Q: A methionine near the target's N-terminus lies beside a helix bearing two glutamates and a lysine. The protein is small ribosomal subunit protein eS24 from a Nitrososphaeria archaeon.

Target sequence: MMRMPVSNVAIVKQSDNRLIGRKEYVLRVDYDGGTPSRSELREIIASKLGVNVGRLMIVSVDPSFGSRFSRVIARVYDSEETLKRFEPKYLLIREGFIPKPEKKQA

Starting nanobody, numbered sequentially rather than by an antibody scheme: EVQLVESGGGLVQPGGSLRLSCVGSGRFIRLSMVGWYRQAPGQEPEFLARIFPSGITKYADSVKGRFTISRDLAKSTVYLQMDYLKPEDTAVYYCNAINFALDREAWGQGTQVTVSS

Co-folded model of the target and the binder:
């Protein structure tokens, strides 16, 4: 039987902020290979939560030292517009919601 | 219980091409992460490519540029186009689908690909 790189995704904790239309999750992601990339984690967690990737912010990924899992903090908003409104710009850039600042030299 | 059926394997000369098909149920294929893996005799299984429900793809470095994963949702089918085949590509090829929301996983029975002159 073949093993998948990501073998399990579990919601460990969640909270709901109805004032701004946001849910925050703490997830445990188990894998049999190396740590998945952030773009892969975004797709997997969006699939787990049943949400569009545009509504999902991956806030932090904390791999366990010596173990085959990561603890992920993620936030889901009612819309991409709401996400862009409330998330800090550095996270929007890091996660690809807005482009990096233009560079003027080679 | 979800069933996946692979087809399209066979004997091909080095440098040739094959397209593998993985057929499953339409909702399950559309909503799952679907991937291709292979295993040669005496070797560990190898990830090749996957496609997410969003349509985003990922490839193993060993096959990038030669293999292409795609899907036809109307036919509930995921494909693996394999070009420039080499003898080291000889293996049994498997498709796999995982629906993370339902915690369900399915594997096909495998299709043999043999690259030999």
């Amino acid at each position: 039987m073949m093993r998948m790189p990501v073998s399990n995704v579990a919601i460990v904790k969640q909270s709901d902020n109805r004032l701004i239309g946001r849910k925050e999750y703490v997830l445990r992601v188990d894998y049999d290979g190396g740590t998945p990339s952030r773009s892969e984690l975004r797709e997997i967690i969006a699939s787990k939560l049943g949400v569009n990737v545009g509504r999902l912010m991956i806030v932090s990924v904390d791999p366990s030292f010596g173990s085959r899992f990561s603890r992920v903090i993620a936030r889901v908003y009612d819309s991409e517009e709401t996400l862009k409104r409330f998330e800090p710009k550095y996270l929007l850039i890091r996660e690809g919601f807005i482009p990096k600042p233009e560079k003027k030299q080679a | 219980e979800v069933q996946l059926v692979e087809s399209g394997g066979g004997l091909v000369q080095p440098g040739g091409s094959l397209r593998l098909s993985c057929v499953g149920s339409g909702r399950f294929i559309r909503l799952s992460m679907v991937g291709w893996y292979r295993q040669a005799p005496g070797q560990e299984p190898e990830f090749l490519a996957r496609i997410f429900p969003s349509g985003i793809t990922k490839y193993a470095d060993s096959v990038k540029g030669r293999f292409t994963i795609s899907r036809d949702l109307a036919k509930s089918t995921v494909y693996l186009q394999m070009d420039y085949l080499k003898p080291e590509d000889t293996a049994v090829y498997y498709c796999n689908a995982i629906n993370f929301a339902l915690d369900r996983e399915a594997w096909g029975q495998g299709t043999q690909v043999t690259v030999s002159s």

What kind of evidence is there?

A: Every structure and binding outcome here is computed, not measured.

Q: Take leucine in place of the binder's Ile98, which contacts target Met4, and tryptophan in place of Phe100, which lies against target Val6, Val9, Ile44, Ser47 and Lys48. Can this candidate out-bind the start?

A: No, it is predicted to fall short, and its placement is uncertain. Tryptophan may be too bulky for that largely hydrophobic patch, though leucine could share the blame.

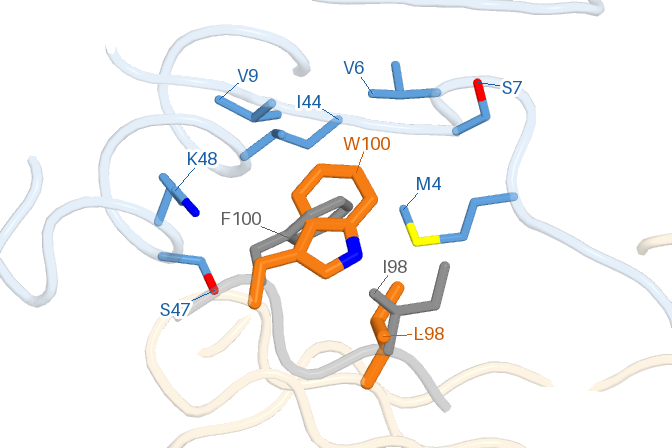
Trp100 and Leu98 near target Met4, Val6, Val9, Ile44 and Lys48, with old side chains gray, new ones orange and target residues blue. Here and below, any dashes link polar atoms that lie close in one sampled model; only those that persist from model to model count as bonds in the text.

Q: Arg50 touches target Pro5 and salt-bridges Glu40; Pro53 grazes target Ser47. Do valine and leucine in their respective places strengthen binding?

A: No, predicted binding stays about the same. Val50 has no stable contact, while Leu53 rests on Ser47. The salt bridge seems dispensable, or new packing offsets its loss.

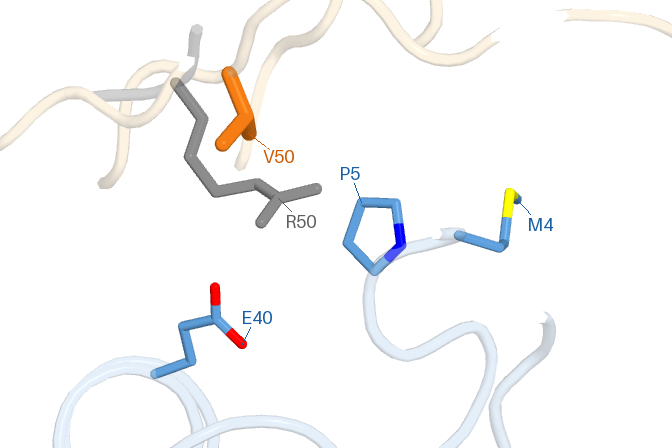
Valine in place of Arg50, with target Met4, Pro5 and Glu40.

Q: With methionine in place of Pro53, by target Ser47, and glutamate in place of Asp103, paired with target Lys48, is binding retained, exceeded or reduced?

A: Retained, in the model. Met53 contacts Ser47 and Glu103 keeps the salt bridge, so either acid apparently serves.

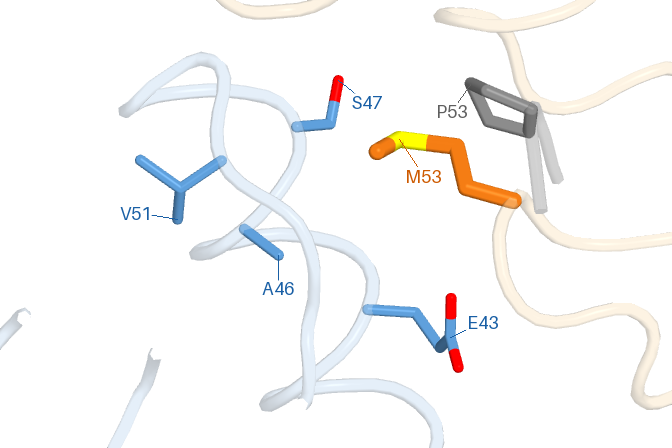
Methionine in place of Pro53, with target Glu43, Ala46 and Ser47.

Q: Ser54 hydrogen-bonds to target Glu43, and Ile56 leans on it. Is binding better with glycine in place of Ser54 and leucine in place of Ile56?

A: Better, yes, as predicted, and this becomes the working design. Both residues make backbone hydrogen bonds to Glu43, and Leu56 spans target Ser39, Glu40 and Glu43. Glycine may let this CDR2 turn sit closer to the helix.

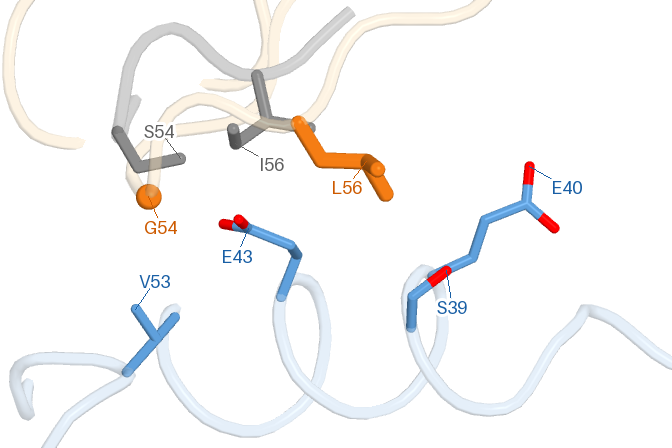
Gly54 and Leu56 with target Ser39, Glu40 and Glu43.

Q: Keep, cut or indifferent on asparagine in place of Leu31 and glutamine in place of Asn99, where both originals brush target Ser47?

A: Cut; predicted binding worsens. Asn31 still brushes Ser47, but Gln99 has no lasting contact. The binder shifts and Leu56 loses its hydrogen bond, so the altered pose may be the cost.

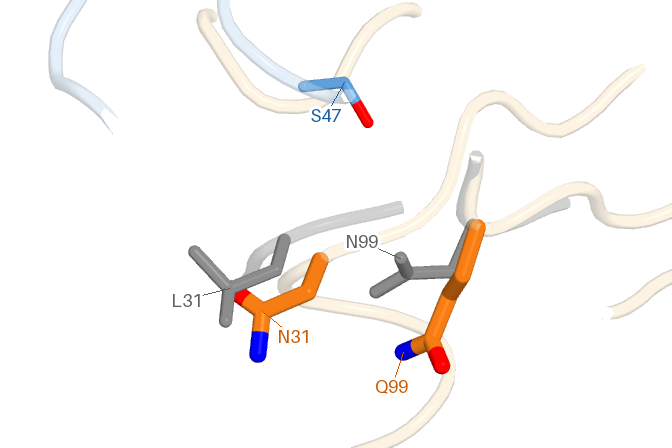
Asn31 and Gln99 with target Ser47.

Q: Can glycine in place of Leu31, near target Ser47, and leucine in place of Ala101, against target Lys48, beat the working design?

A: No, the prediction is a tie. Gly31's backbone hydrogen-bonds to Ser47, while Leu101 only skims the helix end. Leu56's hydrogen bond goes, perhaps cancelling the gain.

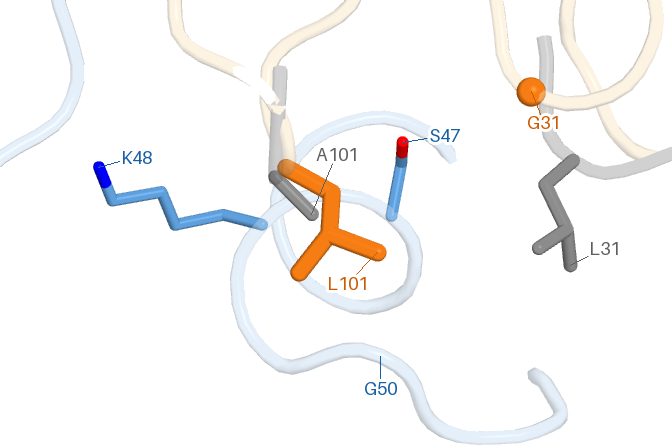
Gly31 and Leu101 with target Ser47, Lys48 and Gly50.

Q: Gly55 lightly touches target Glu43; Phe100 covers target Met4, Val6, Val9, Ile44 and Lys48. Does threonine at 55 with histidine at 100 strengthen binding?

A: No, modelled binding gets much weaker, with no reliable pose. Histidine may be too polar for the patch, or threonine may strain the turn.

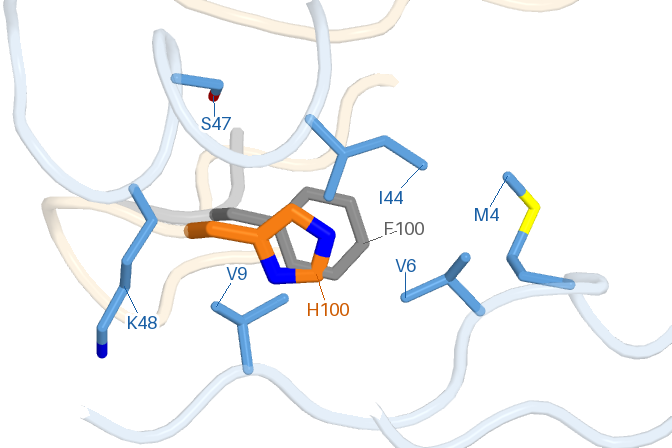
Histidine in place of Phe100, with target Met4, Val6, Val9, Ile44 and Lys48.

Q: Consider proline in place of Arg50, now against target Met4, and leucine in place of Phe52, against target Glu40, Glu43 and Ile44. Does this match, exceed or trail the working design?

A: It far exceeds it in predicted binding, and both substitutions carry forward. Pro50 meets target Pro5, and Leu52 keeps the same three partners. The binder's Met33, Phe47 and Pro53 gain contacts with target Pro5, Met4 and Ser47, respectively. Smaller side chains plausibly let the surfaces close together.

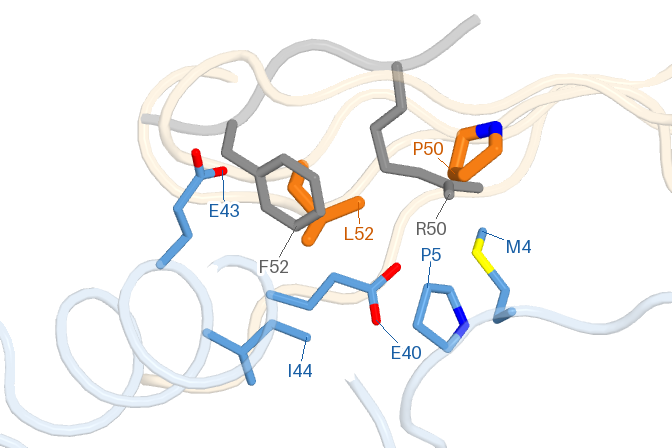
Pro50 and Leu52 with target Met4, Pro5, Glu40, Glu43 and Ile44.

Q: Ile98 now just reaches target Val6, and Ala101 grazes target Ser47 and Lys48. Is binding better with arginine at 98 and leucine at 101?

A: Not better; the prediction is unchanged. Arg98 hydrogen-bonds to the backbone of target Ser7, and Leu101 stays peripheral. Both probably lie at the tolerant rim of the interface.

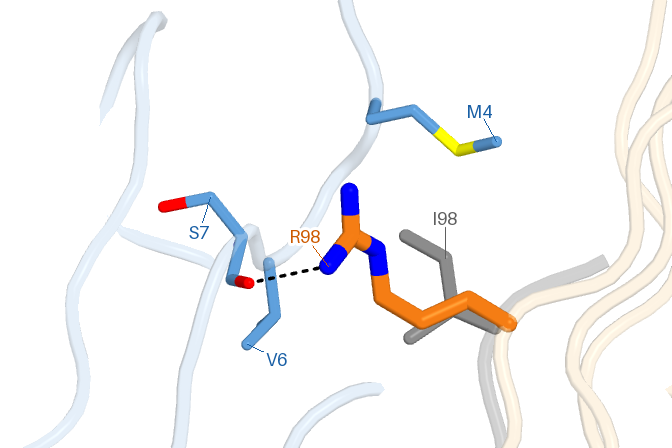
Arginine in place of Ile98, with target Met4, Val6 and Ser7.

Q: Leu56 touches target Ser39 and hydrogen-bonds to Glu43; Asp103 pairs with target Lys48. What is the call on isoleucine at 56 with asparagine at 103?

A: Indifferent; computed binding is flat. Ile56 keeps the backbone bond, while Asn103 gives up the salt bridge, suggesting that charge is not essential.

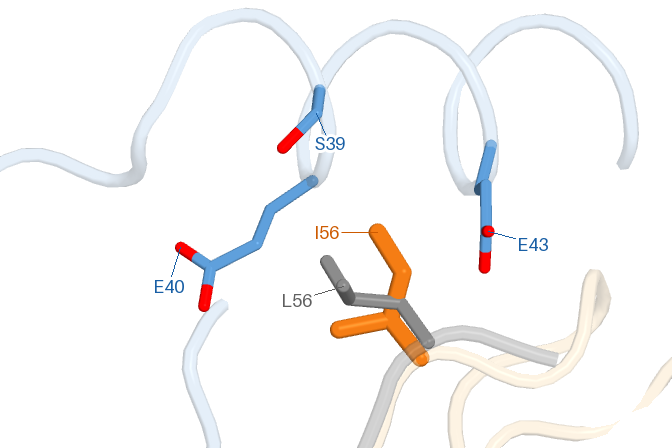
Isoleucine in place of Leu56, with target Ser39, Glu40 and Glu43.

Q: Can isoleucine in place of Leu56, by target Ser39 and Glu43, out-bind the working design alongside arginine in place of Ile98, near target Val6?

A: No, they are predicted to tie. Ile56 again holds Glu43, and Arg98 merely brushes Ser7. Since isoleucine serves as well as leucine, Gly54 may explain the earlier gain, though it is never tested alone.

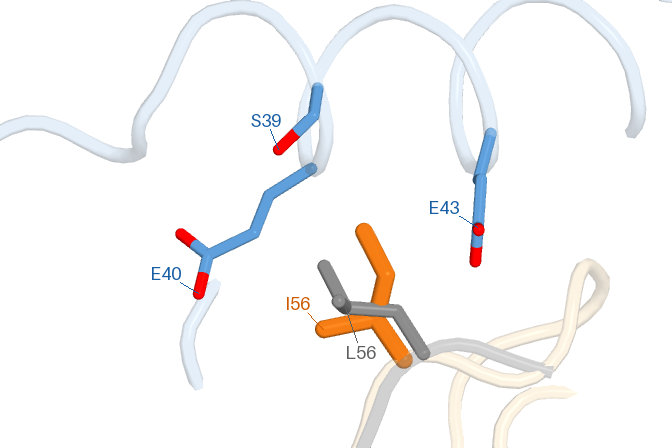
Isoleucine in place of Leu56, beside target Ser39, Glu40 and Glu43.

Q: Val34 and Ile98 make faint contact with target Met4 and Val6, respectively. Does isoleucine at 34 with valine at 98 strengthen binding?

A: No, predicted binding is far weaker. Ile34 has no consistent contact and Val98 grazes Met4. These small contact changes don't explain the drop.

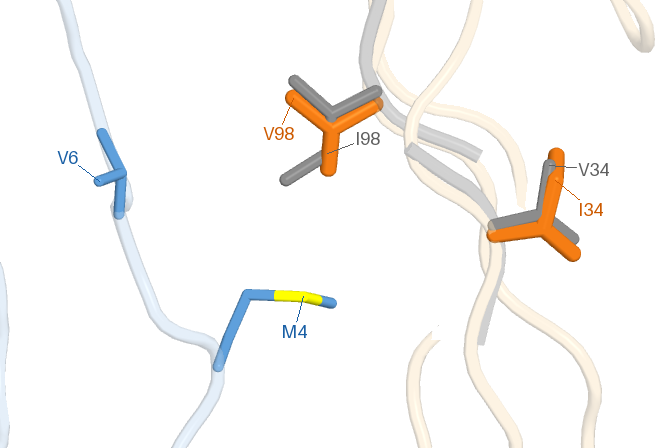
Ile34 and Val98 with target Met4 and Val6.

Q: How does the working design compare with valine in place of Leu56, at target Ser39 and Glu43, plus arginine in place of Lys58, salt-bridged to target Glu40?

A: The candidate falls far short in the model. Arg58 keeps the bridge, but Val56 touches only Glu43, and the backbone bonds from binder positions 55 and 56 vanish. Valine may be too short, or arginine may displace the loop.

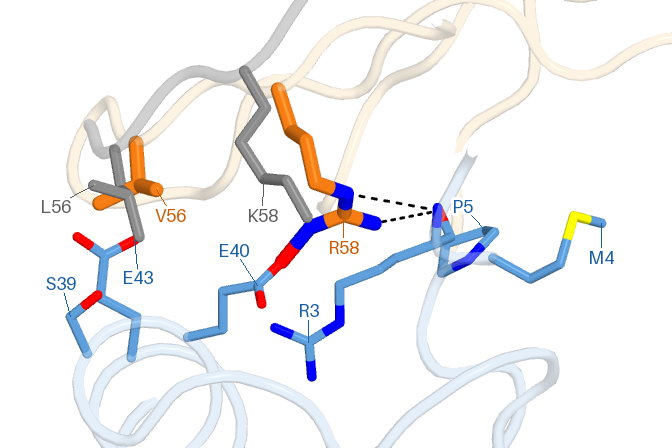
Val56 and Arg58 with target Met4, Pro5, Ser39, Glu40 and Glu43.

Q: Is binding better with tyrosine in place of Asn96, which skims target Met4, and arginine in place of Asp103, the partner of target Lys48?

A: No, it is predicted to be much worse. Tyr96 presses on Met4, and Arg103 hardly reaches Lys48. Neutral asparagine is tolerated at 103, so charge repulsion or crowding by tyrosine is likelier than the missing bridge.

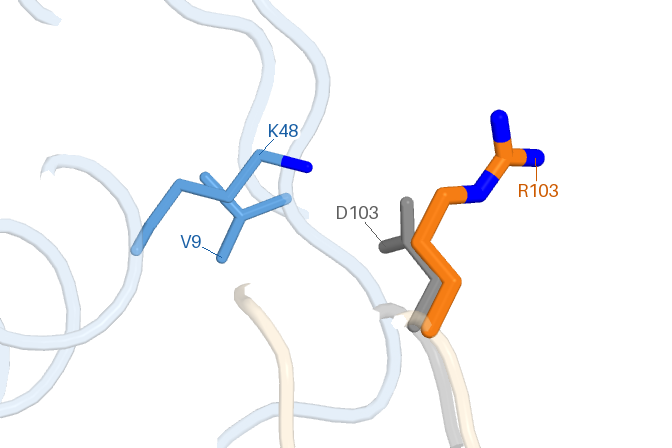
Arginine in place of Asp103, with target Val9 and Lys48.

Q: Keep, cut or indifferent on glycine in place of Leu31, near target Ser47, with phenylalanine in place of Leu52, against target Glu40, Glu43 and Ile44?

A: Indifferent; modelled binding holds level. Gly31 hydrogen-bonds to Ser47, and Phe52 adds target Pro5. That hints that Pro50 drives the earlier leap, unless Gly31 masks a loss here.

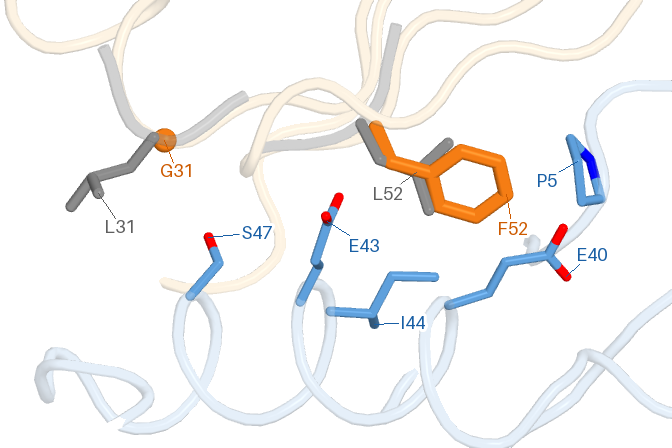
Gly31 and Phe52 with target Pro5, Glu40, Glu43, Ile44 and Ser47.

Q: Can proline in place of Leu31, again by target Ser47, and serine in place of Pro50, against target Pro5, out-bind the working design?

A: No, the prediction falls short. Pro31's backbone hydrogen-bonds to Ser47, but Ser50 leaves Pro5, and binder residues 55 and 56 lose their bonds to Glu43. Pro50 may brace CDR2, although Pro31 could also do harm.

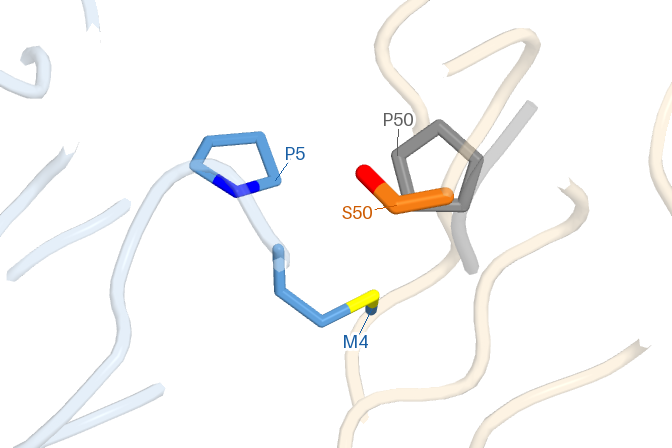
Serine in place of Pro50, with target Met4 and Pro5.

Q: Phe100 contacts target Val6, Asn8, Val9, Ile44 and Lys48; Ala101 brushes target Ser47 and Lys48. Does isoleucine at 100 with tyrosine at 101 strengthen binding?

A: No, predicted binding is far weaker, and no trustworthy pose emerges. Isoleucine may not fill the patch as a flat ring does, or tyrosine may crowd the helix.

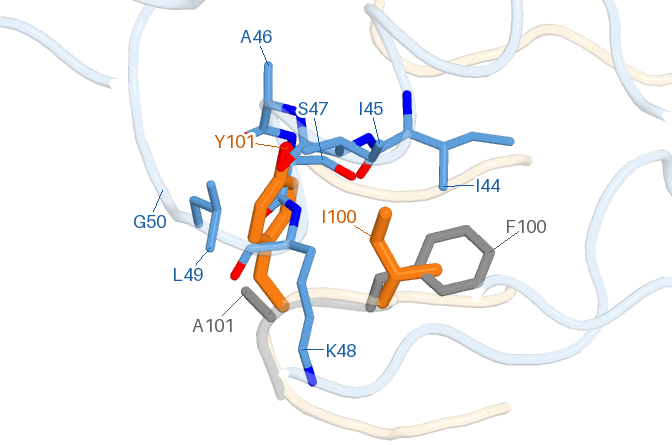
Ile100 and Tyr101 laid onto the working design's pose, beside target Ile44 through Gly50.

Q: Which design is best overall?

A: The one carrying Pro50, Leu52, Gly54 and Leu56. It is predicted to bind far better than the start, with a moderately confident interface.

Final sequence: EVQLVESGGGLVQPGGSLRLSCVGSGRFIRLSMVGWYRQAPGQEPEFLAPILPGGLTKYADSVKGRFTISRDLAKSTVYLQMDYLKPEDTAVYYCNAINFALDREAWGQGTQVTVSS

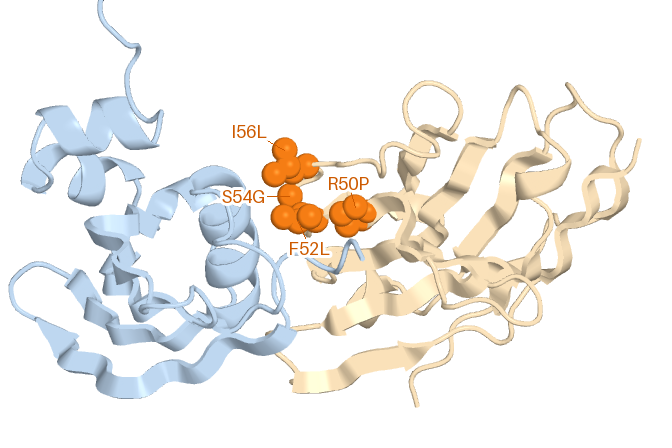
The final complex, target pale blue and binder pale orange, with side chains that differ from the start as orange spheres.

Q: What does this target want from a binder?

A: The predictions favor phenylalanine at binder position 100, over target Val6, Val9 and Ile44. Every candidate replacing it loses a dependable pose, though each carries a second substitution. They also favor nonpolar cover for target Met2, Met4 and Pro5, supplied by the binder's Met33, Phe47, Pro50 and Ala60.

Along the helix, they favor leucine or phenylalanine at binder position 52, glycines at 54 and 55 offering backbone to target Glu43, leucine or isoleucine at 56, and Lys58 facing target Glu40. Position 103 can be acidic or neutral opposite target Lys48.

They argue for avoiding substitutions that pull CDR2 off Glu43. Arginine at 103, tyrosine at 96 and the pairing of Ile34 with Val98 also look risky, although none is tested singly.